# Nanobody mutations on the helical face of a nucleotide pyrophosphohydrolase

A tyrosine, the only aromatic residue in the site, lies among aliphatic and charged side chains on a mostly helical face of the target. The target is a nucleotide pyrophosphohydrolase from Actinomycetota, possibly a single domain of it, and the binder is a nanobody (VHH). All structures, and all judgments of whether binding rises, falls or holds, come from computation rather than measurement.

Target sequence: MIDQAQRSLIAAVPTSRDPGVPLREALDSFLQQLRAAEAAMPTWHDERVAHEWTKCSAGIAEARAAAERLKDLNIELTFEQLNAQIGDVLYSLEAFVDAERGLRRR

Starting nanobody: EVQLVESGGGLVQPGGSLRLSCTASGMSSTYHILGWYRQAPGNQRELAATISQNGNTNYADSVKGRFTISRDKNTVYLQMNSLKPEDTAVYYCHLLVFGPGSPIQNYWGQGTQVTVSS

Numbering is sequential along each chain and follows no antibody scheme. In the starting model, CDR1 and CDR3 meet the target's Tyr91 and nearby nonpolar residues, while CDR2 reaches target Asp3, Gln6, Arg7, Glu94, Asp98 and Arg101. Each mutant is compared with the parent sequence, meaning the best design so far.

## 1. H32Y

H32Y is predicted to retain the affinity of the parent sequence. Neither histidine nor tyrosine at this CDR1 position makes a lasting contact with the target, which plausibly explains the indifference. The mutation is not kept.

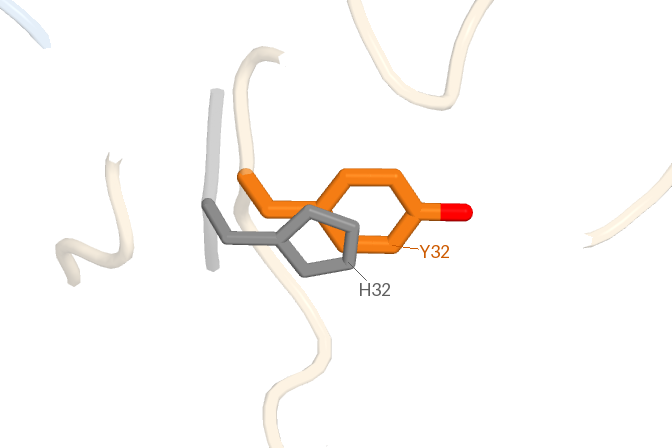
H32Y, with the old side chain in gray and the new one in orange; target residues, blue in the close-ups, are too distant to appear here. The close-ups each come from a single predicted structure, whose polar contacts are dashed; the discussion ignores those that don't recur across predictions.

## 2. N54G/G101R/S102G

For N54G/G101R/S102G, the computed call is far worse binding. In the parent, Asn54 of CDR2 hydrogen-bonds to target Asp98. In CDR3, the Gly101 backbone bonds to target Asp88, and Ser102 grazes target Asn83, Ala84 and Gly87. The mutant cannot be placed reliably on the target. Losing the amide and shifting a glycine within CDR3 could each contribute, but their effects cannot be separated.

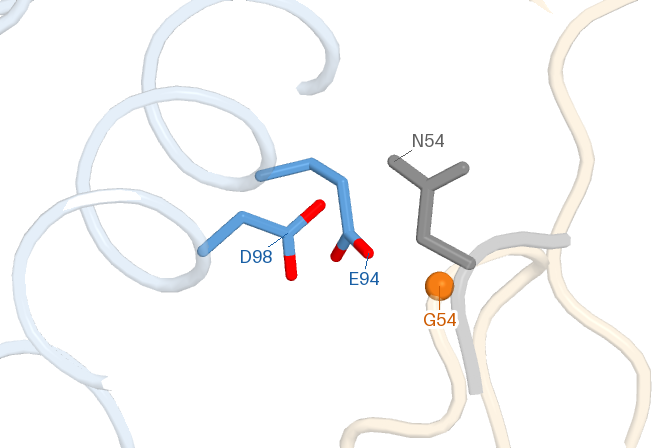
N54G, shown with target Glu94 and Asp98.

## 3. Y31L/N106Q

The verdict on Y31L/N106Q is improved predicted binding. Leu31 in CDR1 rests against target Tyr91 as the tyrosine did, so this contact needs no aromatic partner. In CDR3, Asn106 bonded to the backbone of target Pro14, whereas Gln106 only brushes target Val13, Pro14 and Thr15 in this model. These contacts do not explain the gain. Both mutations enter the parent sequence.

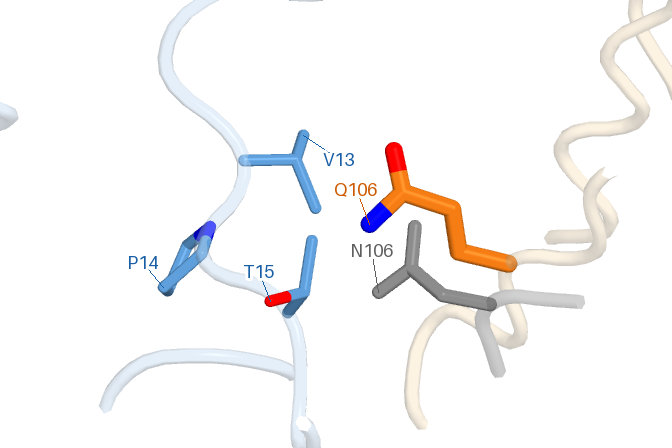
N106Q, shown with target Val13, Pro14 and Thr15.

## 4. L31W/S52Y

L31W/S52Y leaves predicted affinity greatly diminished, with no dependable model of the complex. The parent's Leu31 lies against target Tyr91, and its Ser52, in CDR2, hydrogen-bonds to target Glu94. Both replacements are bulky aromatics, so crowding is a reasonable inference, though either could be responsible. The parent stands.

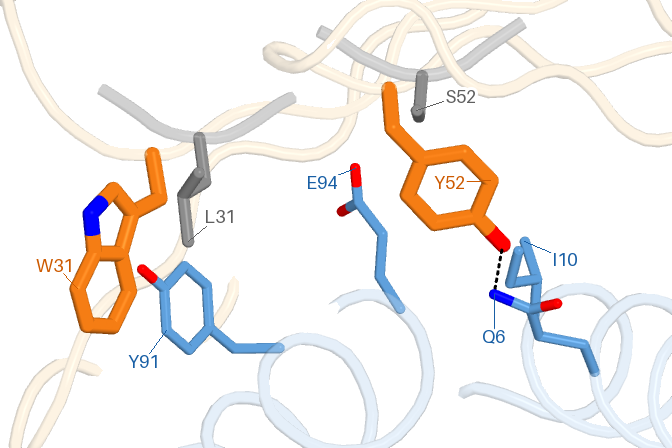
S52Y and L31W, shown with target Gln6, Ile10, Tyr91 and Glu94.

## 5. N58Y

The predicted call on N58Y is far worse. Asn58 in CDR2 nestles against target Asp3 and Arg7, hydrogen-bonding to the Asp3 backbone and to Gln6 and Arg7. With tyrosine, the binding mode becomes uncertain. A compact amide can donate and accept hydrogen bonds at close range, and a long phenolic side chain probably cannot reproduce that geometry.

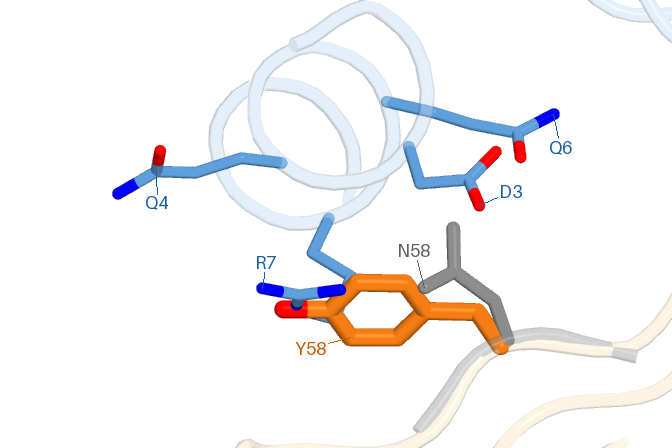
N58Y, laid onto the earlier design's pose, with target Asp3, Gln4, Gln6 and Arg7.

## 6. L96R/I104N

The verdict on L96R/I104N is a large drop in predicted binding. In the parent's CDR3, Leu96 contacts target Ile10 and Val13. Ile104 lies over target Val13, Asn83, Ile86 and Gly87, and its backbone bonds to Asn83. No reliable complex emerges for the mutant. Placing charged and polar groups against this largely nonpolar patch is likely costly, although the share of each mutation is unknown.

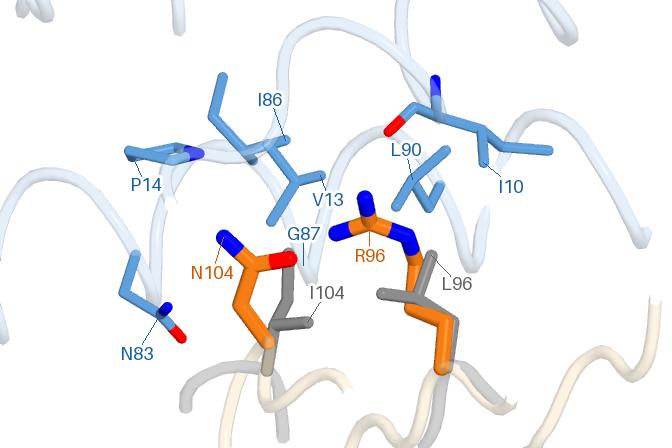
I104N and L96R, laid onto the earlier design's pose, with target Ile10, Val13, Pro14, Asn83, Ile86, Gly87 and Leu90.

## 7. N58R

With N58R, modelled affinity falls far below that of the parent, and the binder's placement is unresolved. Arginine might in principle pair with target Asp3, but it would also approach the positive Arg7. Since tyrosine fares as poorly here, the simplest inference is that larger side chains cannot replace the close hydrogen bonds of the binder's Asn58.

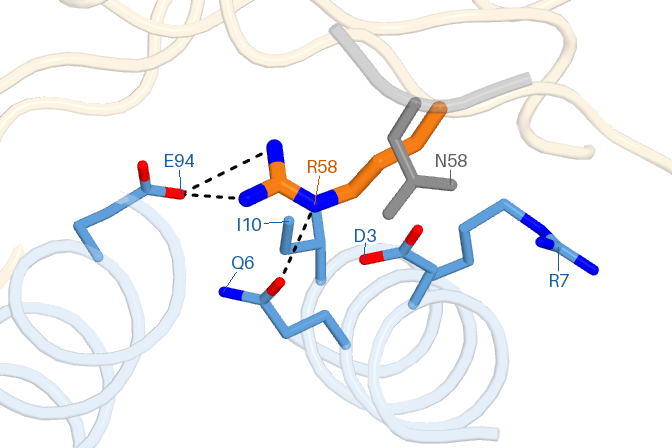
N58R, shown with target Asp3, Gln6, Arg7, Ile10 and Glu94.

## 8. T50W

T50W draws a computed call of far worse. Thr50 in CDR2 makes only glancing contact with target Ile10, which might suggest space to fill, yet the tryptophan mutant has no well-defined bound position. The binder's Ile33 and Leu47 already contact Ile10, and there is probably too little room for an indole ring.

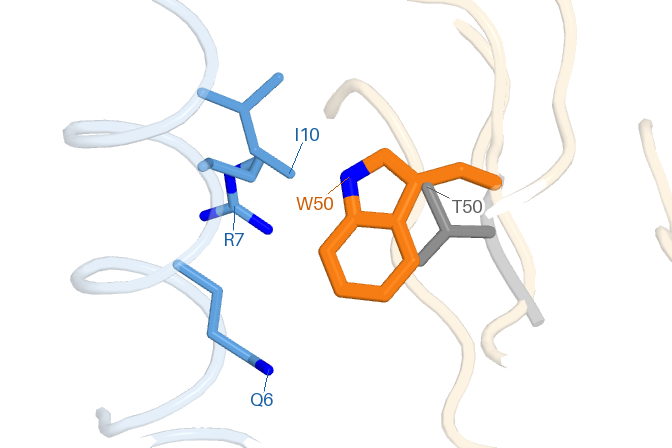
T50W, shown with target Gln6, Arg7 and Ile10.

## 9. S52R/I104S

The verdict on S52R/I104S is much weaker predicted binding, again without a trustworthy complex. Arginine could complement target Glu94, but it is far longer than the serine that bonds there. Serine at binder position 104 removes most of the nonpolar surface facing target Val13 and Ile86. Either change may suffice, as positions 52 and 104 have been altered only alongside other mutations.

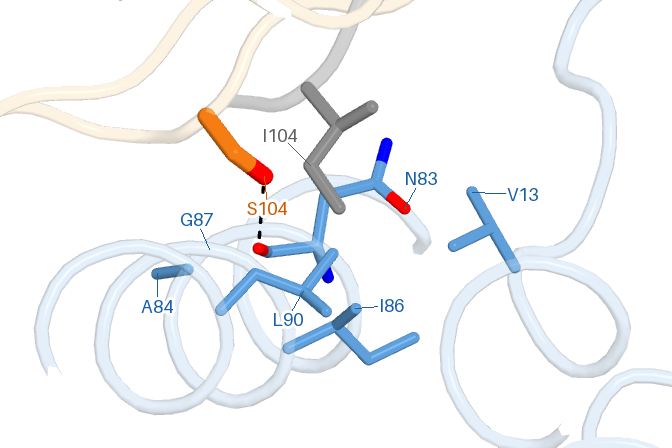
I104S, shown with target Val13, Asn83, Ala84, Ile86, Gly87 and Leu90.

## 10. N54K/F98L/P100R

N54K/F98L/P100R raises predicted affinity above that of the parent. Lys54 lies against target Asp98, as Asn54 does in the current parent, and brings a complementary charge. In CDR3, Leu98 keeps the phenylalanine's contacts with target Leu90 and Tyr91. Arg100 preserves the proline's contact with Tyr91 and adds a hydrogen bond to target Ser92, despite approaching the like-charged target Lys55. The binder's Leu31 also gains contact with target Glu94.

Added positive charge may suit this acidic stretch of helix, but no single mutation can be credited. All three are carried forward.

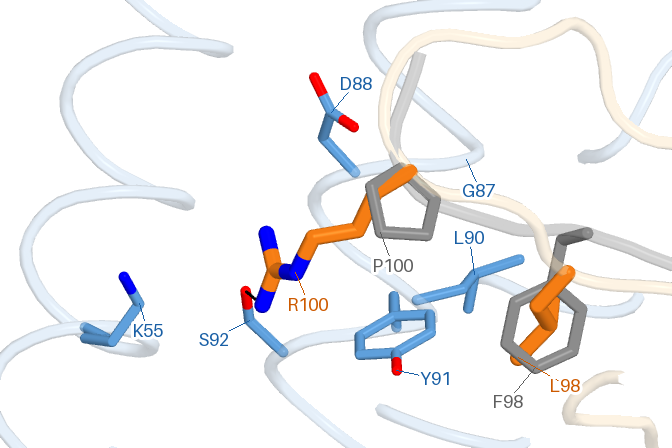
F98L and P100R, shown with target Lys55, Gly87, Asp88, Leu90, Tyr91 and Ser92.

## 11. L98R

For L98R, the predicted call is better binding. The binder's Arg98 gives up the leucine's contacts with target Leu90 and Tyr91, lying instead over Gly87 and forming a salt bridge with Asp88. Binder Ile104 gains a backbone-to-backbone hydrogen bond with target Asn83 but loses contact with Ile86. Binder Arg100 leaves target Tyr91, and the bond from binder Gly101 to target Asp88 disappears.

The salt bridge and the new backbone pairing appear to outweigh these losses. L98R joins the parent sequence.

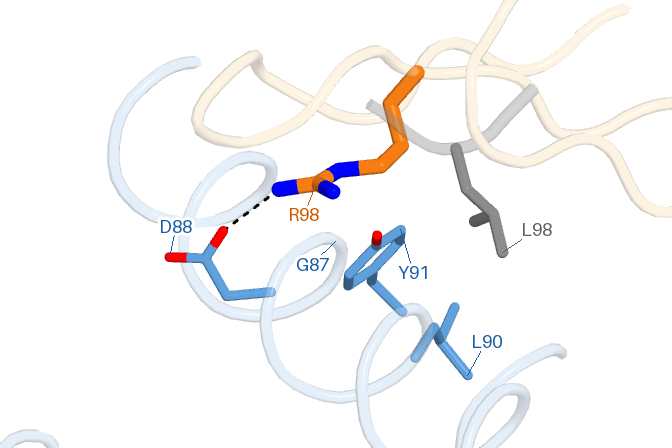
L98R, shown with target Gly87, Asp88, Leu90 and Tyr91.

## 12. H32Y/Q53S/G99S

The verdict on H32Y/Q53S/G99S is sharply reduced predicted binding. These positions, one in each CDR, make no persistent target contact before or after mutation, so the effect seems indirect. Binder Ser52 no longer rests against target Glu94, Pro103 leaves target Glu80, and Ile104 loses its backbone pairing with target Asn83. At target Arg7, framework Asp61 gains a salt bridge while framework Lys64 brings a like charge close.

H32Y was neutral in an earlier parent, which casts some suspicion on the other two mutations without isolating either.

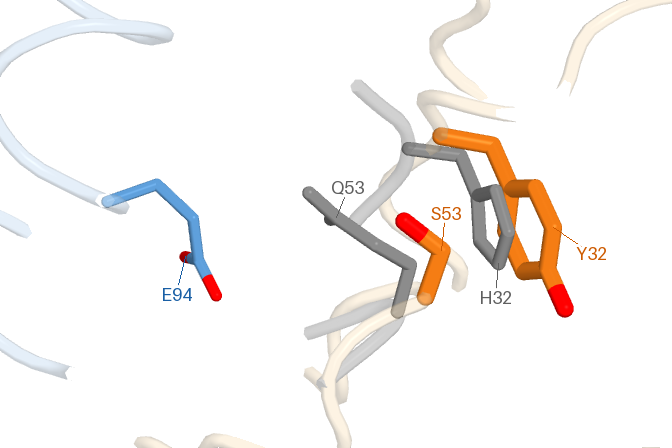
Q53S and H32Y, shown with target Glu94.

## 13. T30N/L31Y/G99S

Expected affinity for T30N/L31Y/G99S is far below that of the parent. In CDR1, Asn30 loses the threonine's faint contact with target Tyr91, and Tyr31 keeps the leucine's contacts with target Tyr91 and Glu94 but not Leu90. Ser99 remains clear of the target. Binder Lys54 gains a salt bridge with target Asp98, yet the backbone pairing of binder Ile104 with target Asn83 is again lost. This mutant alone cannot assign the cause.

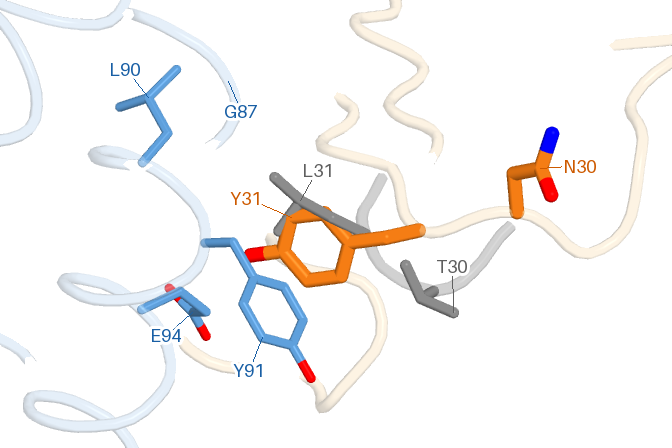
L31Y and T30N, shown with target Gly87, Leu90, Tyr91 and Glu94.

## 14. L31Y

On L31Y alone, the computed call is far worse. The tyrosine still contacts target Tyr91 and Glu94, but it trades the leucine's packing against target Leu90 for a hydrogen bond to that residue's backbone. In CDR3, Pro103 loses contact with target Asn83, and Ile104 loses its backbone pairing there.

The larger ring may displace CDR3 enough to cost more than the new bond supplies. This reversion isolates a preference for leucine over tyrosine in the current parent, and could account for the preceding result.

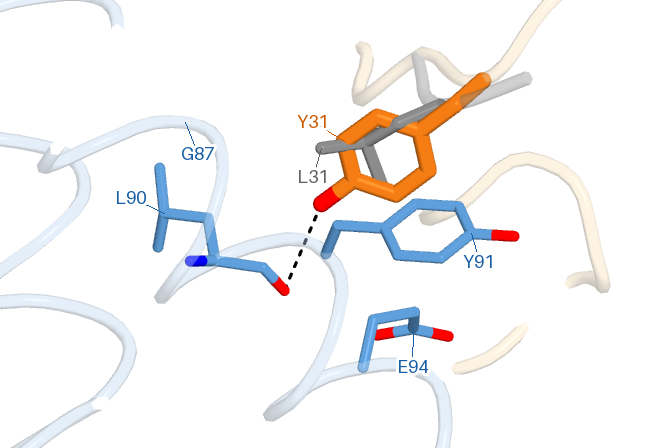
L31Y, shown with target Gly87, Leu90, Tyr91 and Glu94.

## 15. L31Y/G99S

The verdict on L31Y/G99S is a large loss of predicted binding. Tyr31 again bonds to the backbone of target Leu90 and contacts Tyr91 and Glu94, while Ser99 has no lasting partner. Binder Lys54 forms a salt bridge with target Asp98. Binder Ile104 regains target Ile86 but loses both its packing and its backbone pairing with Asn83. G99S does not rescue L31Y, and its own effect remains unknown.

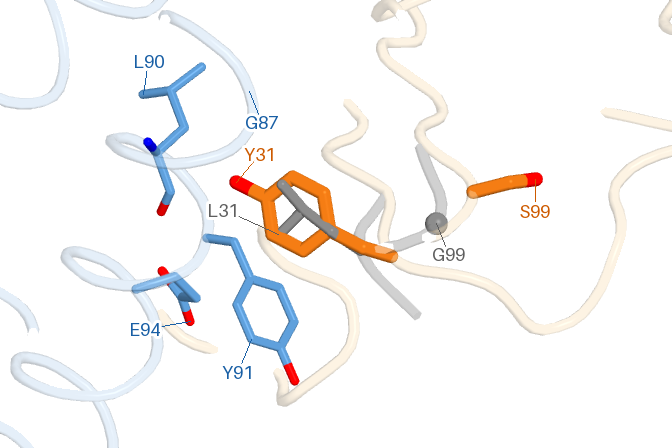
L31Y and G99S, shown with target Gly87, Leu90, Tyr91 and Glu94.

## 16. N56D/T57Q

N56D/T57Q greatly lowers modelled affinity and leaves the binding mode undetermined. In the parent's CDR2, Asn56 hydrogen-bonds to target Glu94 and Asp98 and lies against Asp98 and Arg101, while the Thr57 backbone bonds to Arg101. Aspartate replaces a hydrogen-bond donor with a negative charge beside two carboxylates. Repulsion is the likely explanation, although a contribution from T57Q cannot be excluded.

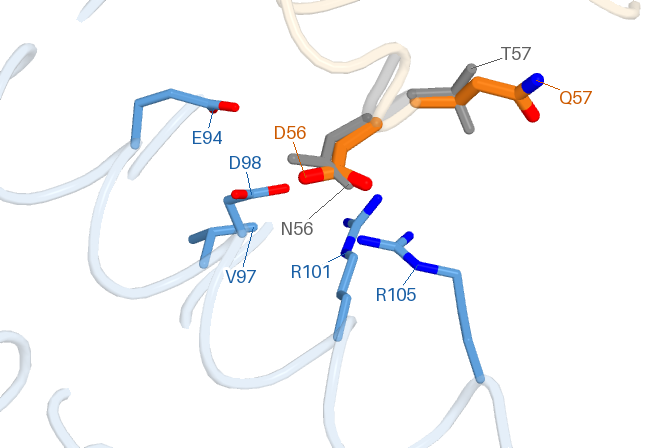
N56D and T57Q, laid onto the earlier design's pose, with target Glu94, Val97, Asp98, Arg101 and Arg105.

## The final design and what the target favors

The best design is mutant 11, which carries Y31L/N54K/F98R/P100R/N106Q relative to the start. It is predicted to bind far better than the starting nanobody, with a confidently modelled interface.

Final sequence: EVQLVESGGGLVQPGGSLRLSCTASGMSSTLHILGWYRQAPGNQRELAATISQKGNTNYADSVKGRFTISRDKNTVYLQMNSLKPEDTAVYYCHLLVRGRGSPIQQYWGQGTQVTVSS

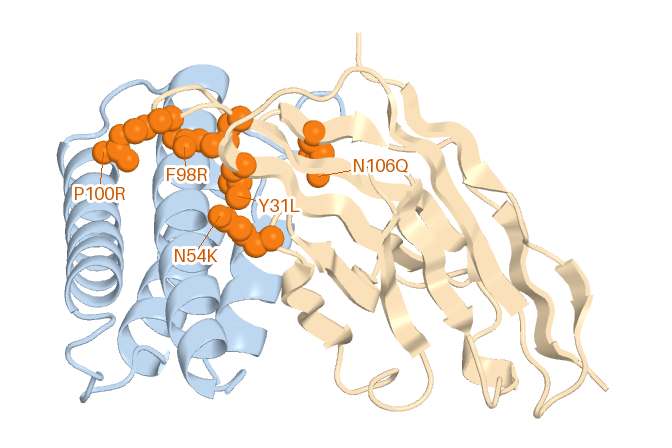
The final complex, with the target in pale blue, the binder in pale orange and side chains that differ from the start as orange spheres.

The predictions favor aliphatic side chains over the target's nonpolar center: binder Ile33, Leu47 and Leu96 at Ile10, Leu96 and Ile104 at Val13, and Leu31 at Leu90 and Tyr91. At the polar margins they favor compact hydrogen-bonding residues, with binder Ser52 and Asn56 facing Glu94, Asn56 also reaching Asp98, and Asn58 engaging Asp3, Gln6 and Arg7.

Positive charge is favored where it can reach an acid, most clearly binder Arg98 at target Asp88. Lys54 and Arg100 are supported only as part of a group. The models also favor a CDR3 placement that pairs the Ile104 backbone with target Asn83, a bond missing from mutants 12 to 15.

The predictions argue against tryptophan at binder position 50, tyrosine or arginine at 58, and tyrosine at 31. Less certainly, because the mutations came in combination, they disfavor bulk at 52, polar or charged residues at 96 and 104, and an acid at 56.